Mutating a minibinder against ribose 5-phosphate isomerase B

The target is bacterial ribose 5-phosphate isomerase B.

Target sequence: MKLAIASDHAGFGLKNRILRYLSEKKVDAVDFGADGRDSVDYPDYAIQVAESVSKGTLDRGILICGTGIGMSITANKFPGVRAALCHNAVTAEASRRHNDANVLVLGERVLDEETAVQIVRIWLETDFEAGRHQRRLDKIHAIEKAHPD

Starting binder sequence: GLSPAARRFVEHMRRVLARTTYKDPEVLAEVARIQGRRVARENGMSEGEYRRMIGRVLELIAAR

Folding the sequences together gives this model.
């Protein structure tokens, strides 16, 4: 699995904590920045991950900002991207099992580090159920096809 | 020599690639192109300068 990760300045600390976790679990990730805490525009970082996942060059992504809301909005503009803003174990699991989320979004101001790492673990370990959930995803894909811009 | 923007570009790319554990040249090249577009935009690099610098980065990837 080819995984991308990015944050803006507000998510920089949590991104580094997640990278340490991924390294400990020997999960490879491409870090698209940001590289520090100086103010940046979150769409510039979301776009890098979302484009990679949309094109199929990378399989999944993780995006982090202050609340996660802006990252989620930006990523979901890209065809084929299913970005899920997750808050706990329940939403992490459901985003995978039911929604086949290929981009995980986190808010550093919303989550403590322990919860964020738990979310990442569950999100990486949980498989998509398919069945009726695939039928619902097909309706989402139909929207993208009808509005390709 | 390299302009200040070109030095920052190459230095950024080296750091990104050093942190990337994937060894697949195709993955590394795509990472370089994606990251390179952002860095070039941030530093106001001309298209010609960007093409030269990204070409150098891609050569370094191929040599690994």
């Amino acid at each position: 699995m080819k995984l991308a990760i990015a944050s803006d300045h507000a998510g920089f600390g949590l991104k580094n904590r997640i990278l340490r976790y991924l390294s400990e679990k020997k999960v490879d990730a491409v870090d698209f920045g940001a590289d520090g805490r100086d103010s940046v525009d979150y769409p510039d970082y979301a776009i890098q991950v979302a484009e990679s996942v949309s094109k199929g060059t990378l399989d999944r992504g993780i995006l982090i900002c202050g609340t996660g809301i802006g990252m989620s909005i930006t990523a979901n503009k890209f065809p084929g991207v299913r970005a899920a803003l997750c808050h706990n174990a329940v939403t992490a699991e459901a985003s995978r099992r039911h929604n086949d989320a290929n981009v995980l979004v986190l808010g550093e101001r919303v989550l403590d580090e322990e919860t964020a790492v738990q979310i990442v673990r569950i999100w990486l370990e949980t498989d998509f159920e398919a069945g009726r959930h695939q039928r619902r995803l097909d309706k989402i894909h139909a929207i993208e096809k009808a509005h390709p811009d | 020599g390299l302009s200040p923007a070109a030095r920052r570009f190459v230095e950024h790319m080296r750091r990104v690639l050093a942190r990337t554990t994937y060894k697949d040249p195709e993955v590394l090249a795509e990472v370089a192109r994606i990251q390179g577009r952002r860095v070039a935009r941030e530093n106001g690099m001309s298209e010609g300068e960007y093409r030269r610098m990204i070409g150098r980065v891609l050569e370094l990837i191929a040599a690994r």

Every structure and binding effect described here is predicted by computation rather than measured.

1. What does Val27→Thr do in the binder's second helix, where valine grazes target Lys2 and Leu58? Predicted binding is greatly improved, and this mutant replaces the starting design as the reference, the best so far, on which further mutations are made. Thr27 adds only a light touch on target Thr57, but the binder shifts: its His12 hydrogen-bonds to target Gln48, its Arg15 pairs with target Asp35, and its Val16 meets target Phe32, while its Tyr22 loses hydrogen bonds to the target backbone. The gain probably comes from this repositioning.

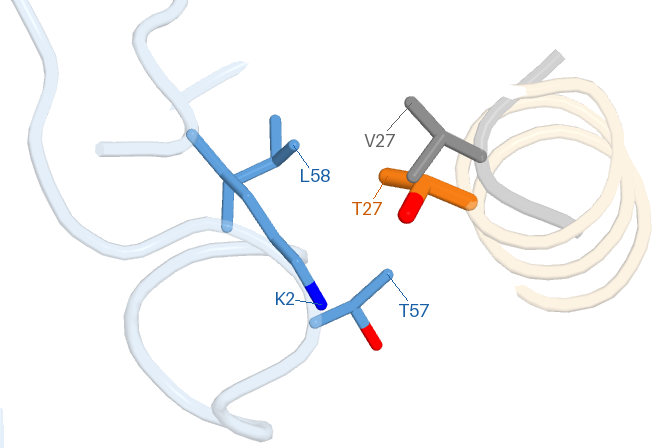
Val27→Thr, with the old side chain gray, the new one orange, and target Lys2, Thr57 and Leu58 blue. Each close-up shows one of several predicted models, with close polar atoms joined by dashes; only those that persist from model to model count as bonds in the text.

2. Binder loop residue Thr20 rests against target Val30 and hydrogen-bonds to the backbone of target Asp31, so how does Thr20→Ser fare? Computed binding goes down sharply. The mutant cannot be placed reliably, and since serine keeps the hydroxyl, the contacts do not explain the drop.

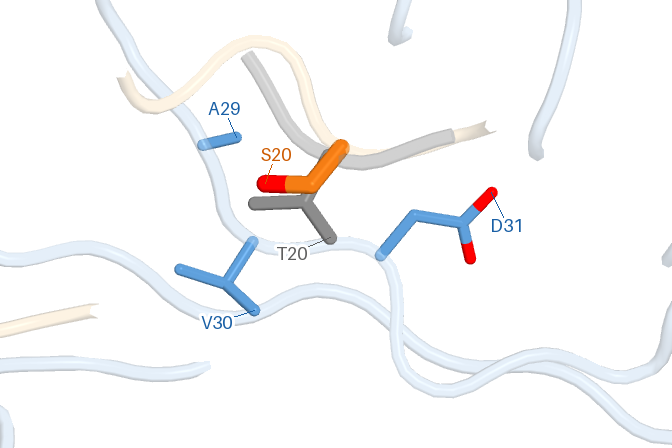
Thr20→Ser beside target Ala29, Val30 and Asp31.

3. In the binder's first helix, Arg19 forms salt bridges with target Asp31 and Asp35 and hydrogen-bonds to the target backbone at Asp31 and Phe32. What follows from Arg19→Lys? The predicted effect is strongly negative. Lys19 finds no stable partner, and the binder shifts, losing the contacts its His12, Arg15 and Val16 had gained. Charge alone seems insufficient without arginine's broad, hydrogen-bonding guanidinium group.

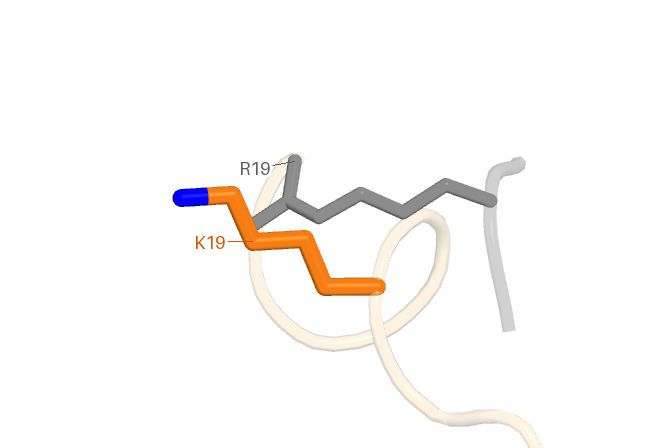
Arg19→Lys, with the old binder laid onto the new pose and no target residue near enough to draw.

4. How does Arg38→His affect the binder's second helix, where arginine lies against target Ile47 and forms a salt bridge with target Glu51? Predicted binding is essentially unchanged, and the reference keeps arginine. His38 retains only the Ile47 contact, and binder residues 19 and 20 lose some interactions. Gains elsewhere, including binder Met13 against target Phe32, may compensate.

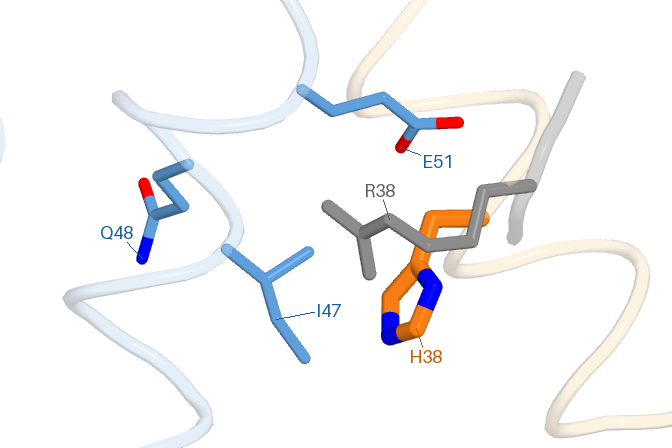
Arg38→His near target Ile47, Gln48 and Glu51.

5. What happens when Arg19→Ile puts a branched hydrocarbon where the binder meets target Asp31, Phe32 and Asp35? Predicted binding is greatly reduced. No dependable arrangement of the complex emerges, plausibly because isoleucine supplies neither charge nor side-chain hydrogen bonds to this acidic loop.

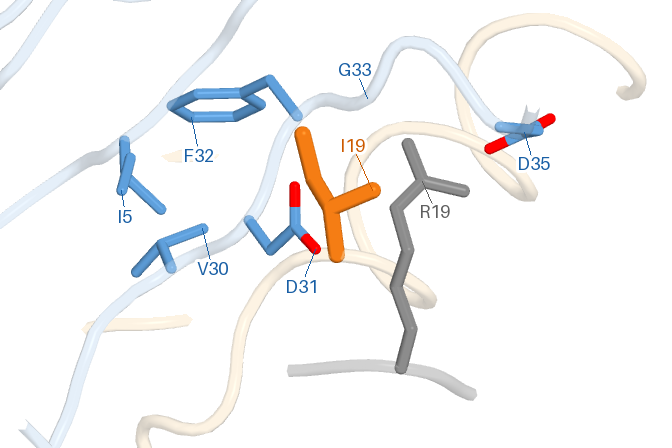
Arg19→Ile laid onto the reference pose, with target Ile5, Val30, Asp31, Phe32, Gly33 and Asp35.

6. And Arg19→Ser, which offers the same target loop a small polar side chain? Computed binding falls steeply, and the binder's position becomes uncertain. Serine is uncharged and probably too short to span target Asp31 and Asp35.

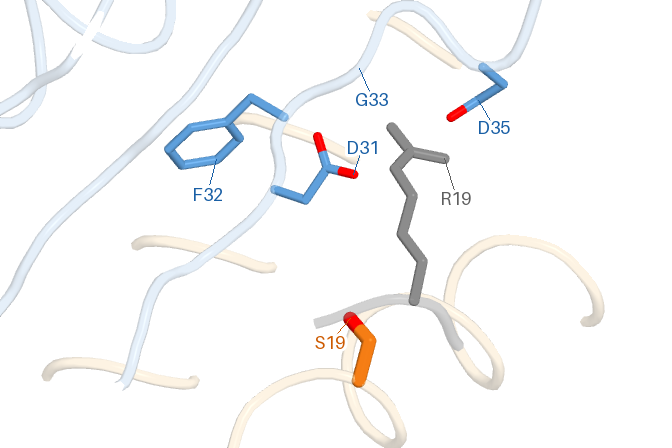
Arg19→Ser with target Asp31, Phe32, Gly33 and Asp35.

7. Binder Arg15, a helical turn from Arg19, also forms a salt bridge with target Asp35, so what does Arg15→Met do? It has a large negative predicted effect. The modelled complex is unreliable, and a likely cause is that methionine, though long and flexible, cannot pair with a carboxylate.

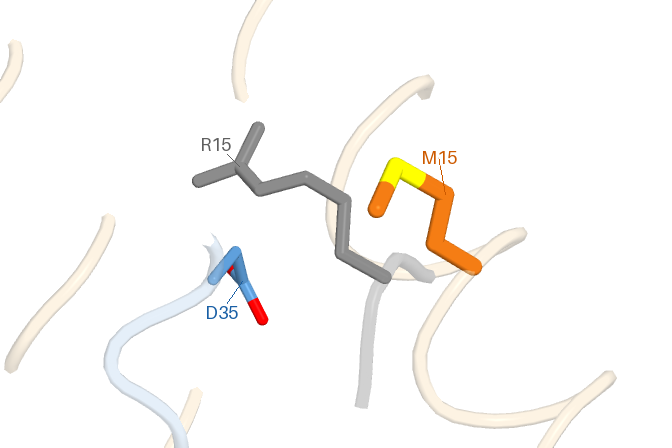
Arg15→Met and target Asp35.

8. How does Arg19→Met fare, given the binder arginine's close packing against target Asp31 and its polar bonds to that loop? Predicted binding drops far below the reference, with no trustworthy placement. Length and packing apparently cannot replace the salt bridges and hydrogen bonds.

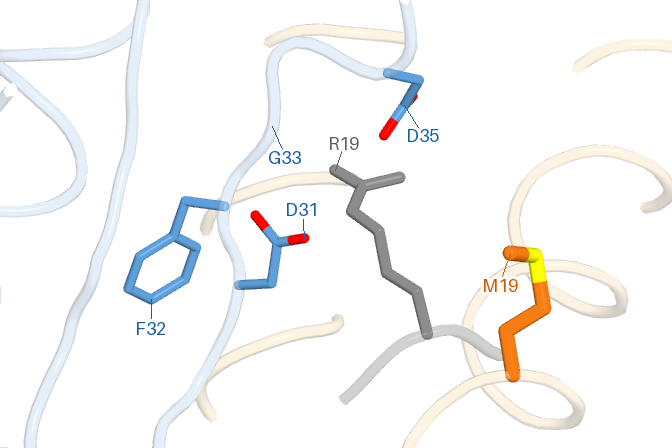
Arg19→Met alongside target Asp31, Phe32, Gly33 and Asp35.

9. What comes of Thr20→Asn, which puts an amide where the binder touches target Val30 and bonds to the Asp31 backbone? Computed binding goes down a long way. The pose is too uncertain to read, though asparagine's polar group may have the wrong reach for that hydrogen bond.

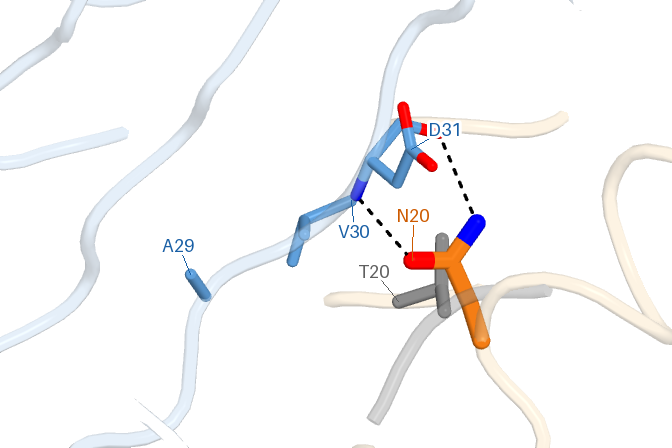
Thr20→Asn near target Ala29, Val30 and Asp31.

10. Binder loop residue Thr21 sits against target Asp28 and hydrogen-bonds to the backbone of target Ala29 through both its backbone and its hydroxyl. What does the similarly shaped replacement Thr21→Val do? Predicted binding is reduced. Val21 still touches Asp28, but binder residues 21 and 22 lose their hydrogen bonds to Ala29, while binder Gln35 gains one to the backbone of target Gln48. The hydroxyl probably helps keep the two loops aligned.

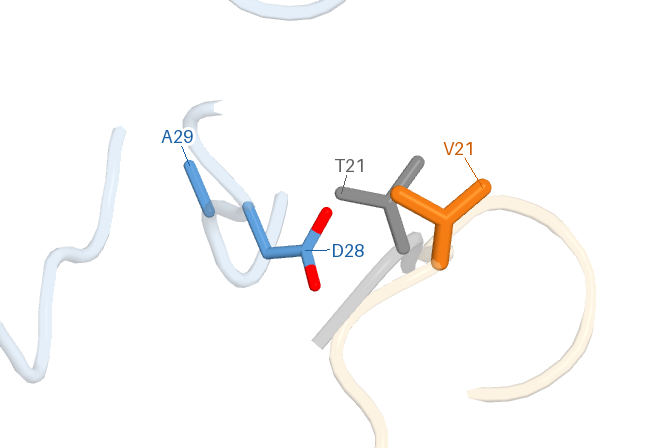
Thr21→Val beside target Asp28 and Ala29.

11. What is the effect of Ile34→Asn in the binder's second helix, where isoleucine leans on target Glu51, Lys55 and Thr57? Computed binding stays about level, and the mutation is not kept. Asn34 contacts Lys55 and hydrogen-bonds to Thr57, so this polar patch seems to accept a hydrogen bond in exchange for some packing.

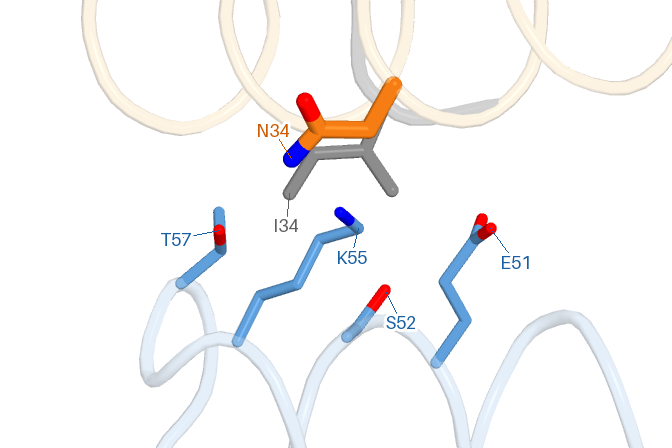
Ile34→Asn with target Glu51, Ser52, Lys55 and Thr57.

12. How does Arg15→His fare at the binder's salt bridge to target Asp35? The predicted effect is heavily negative, and no clear binding arrangement appears. Histidine is shorter and mostly uncharged at neutral pH, so, like methionine, it probably cannot maintain the bridge.

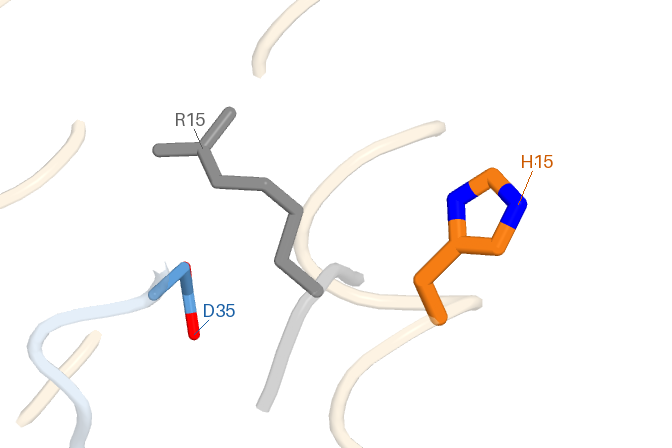
Arg15→His and target Asp35.

13. Val31 in the binder's second helix nestles against target Phe32 and Leu58, so what does the extra carbon of Val31→Leu bring? Predicted binding is much reduced. There is no reliable structure to inspect, but leucine's greater reach and different branching may crowd a hydrophobic spot that fits valine.

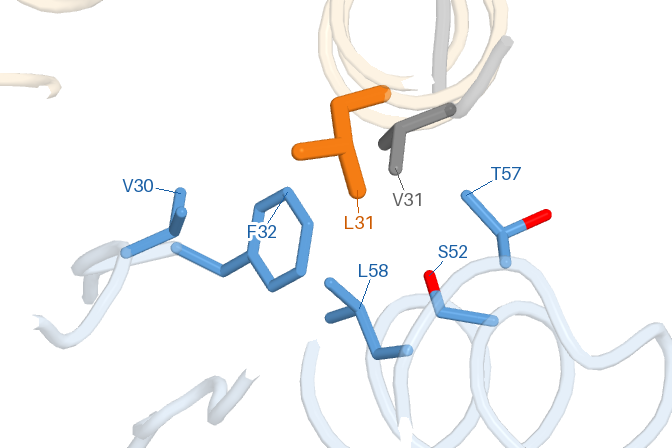
Val31→Leu among target Val30, Phe32, Ser52, Thr57 and Leu58.

14. One turn along, binder Gln35 lies against target Phe32 and Gln48. What does Gln35→Leu do? Computed binding goes up, and this mutant, carrying Thr27 and Leu35, becomes the reference. Leu35 keeps the same partners, while binder His12 now packs against target Gln48 and binder Arg38 reaches target Phe78. A nonpolar side chain probably suits the Phe32 ring better than an amide does.

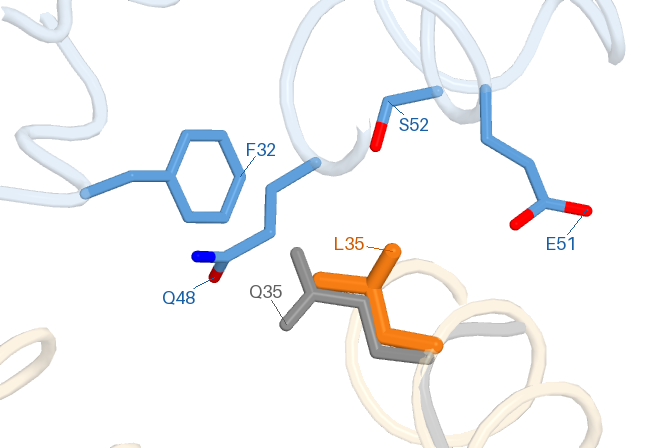
Gln35→Leu with target Phe32, Gln48, Glu51 and Ser52.

15. What if Thr20→Tyr brings an aromatic ring to the binder's contact with target Val30 and the Asp31 backbone? Predicted binding is sharply reduced. Tyr20 lies across target Asp28, Ala29 and Val30, but the hydrogen bond to Asp31 disappears, as does binder Thr21's backbone bond to Ala29. The added packing, and a new bond from binder Thr27 to target Lys2, apparently cannot make up for the disturbed loop pairing.

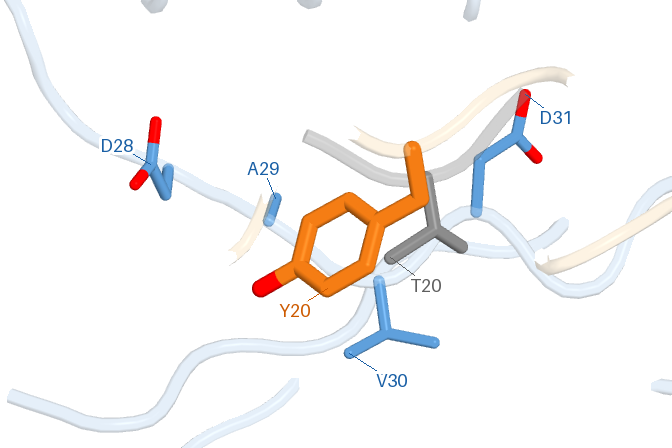
Thr20→Tyr beside target Asp28, Ala29, Val30 and Asp31.

16. With binder Arg38 touching target Ile47 and Phe78 and pairing with target Glu51, how does Arg38→Ser fare? The predicted effect is negative. Ser38 only brushes Glu51, and binder Tyr22 and Leu28 lose packing against target Ala29 and Val30, respectively. Serine seems too short to cover this patch.

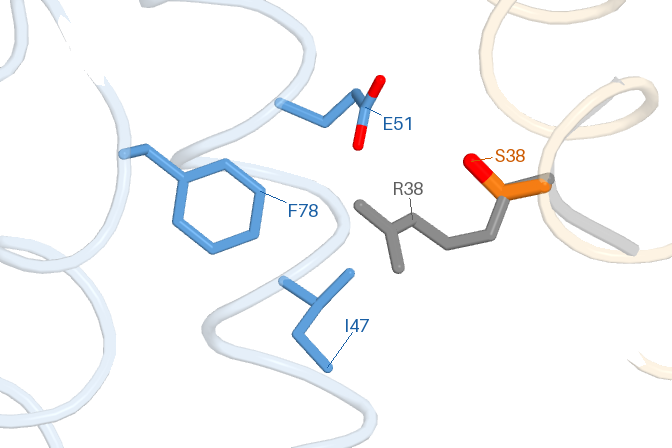
Arg38→Ser near target Ile47, Glu51 and Phe78.

17. What does Arg38→His do to those same contacts now that the binder carries Leu35? Computed binding goes down. His38 holds target Ile47 but neither Glu51 nor Phe78, and binder Tyr22 loses its hold on target Ala29. The mutation may cost more than in mutant 4 because arginine now has the Phe78 contact to lose as well.

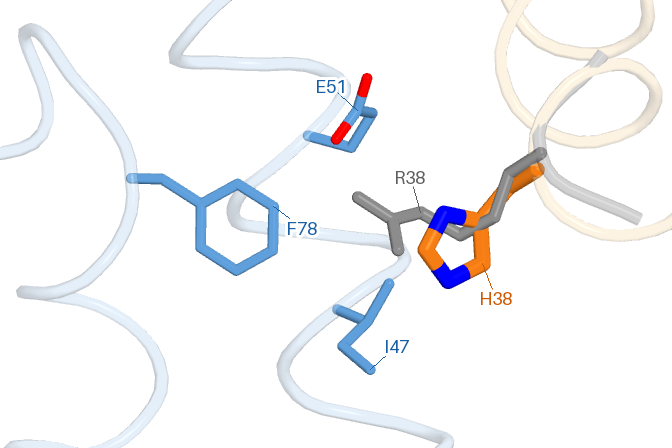
Arg38→His with target Ile47, Glu51 and Phe78.

18. How does Thr20→Ser fare in the Leu35 binder, where threonine still touches target Val30 and bonds to the Asp31 backbone? Predicted binding is improved, and the mutant becomes the reference. Ser20 keeps both interactions, so the contacts explain neither the gain nor the contrast with mutant 2. The two mutants differ only at binder position 35, which suggests that the loop's preference depends on how the second helix sits.

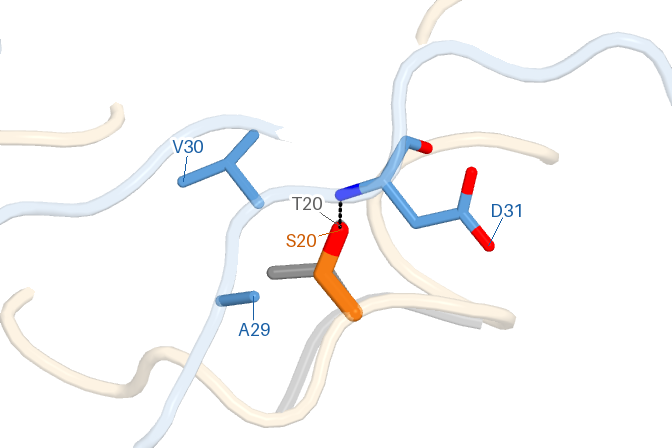
Thr20→Ser alongside target Ala29, Val30 and Asp31.

The best design overall combines Val27→Thr, Gln35→Leu and Thr20→Ser. Its interface is modelled with confidence, and its predicted binding is greatly improved over the start.

Final binder sequence: GLSPAARRFVEHMRRVLARSTYKDPETLAEVARILGRRVARENGMSEGEYRRMIGRVLELIAAR

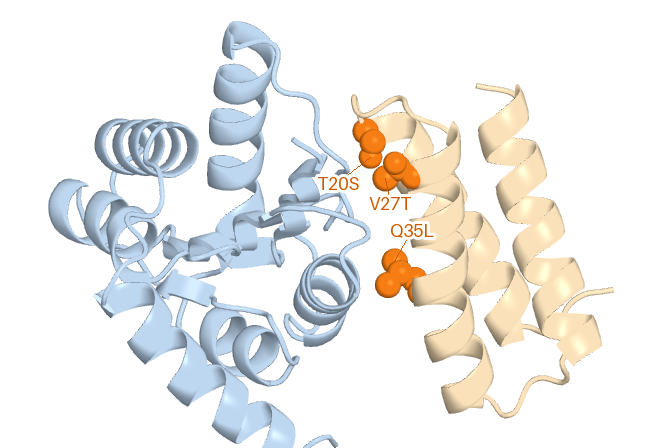
The final complex, with the target pale blue, the binder pale orange, and side chains that differ from the start as orange spheres.

Against this target, the predictions favor arginines at binder positions 15 and 19, facing the acidic loop that holds target Asp31 and Asp35. Every replacement tried at either position, even lysine at 19, sharply lowers computed binding. In the binder's loop they favor small hydroxyl side chains that bond to the target backbone: threonine rather than valine at 21, and threonine or serine rather than asparagine or tyrosine at 20. Serine is favored there only alongside Leu35.

Around target Phe32, the predictions favor nonpolar binder residues of fitting size, with valine rather than leucine at 31 and leucine at 35. Threonine is preferred to valine at binder position 27, apparently for the overall pose it brings. Binder position 34 accepts isoleucine or asparagine. Once Leu35 is present, shorter side chains are disfavored at binder position 38, where arginine can pair with target Glu51 while reaching target Ile47 and Phe78.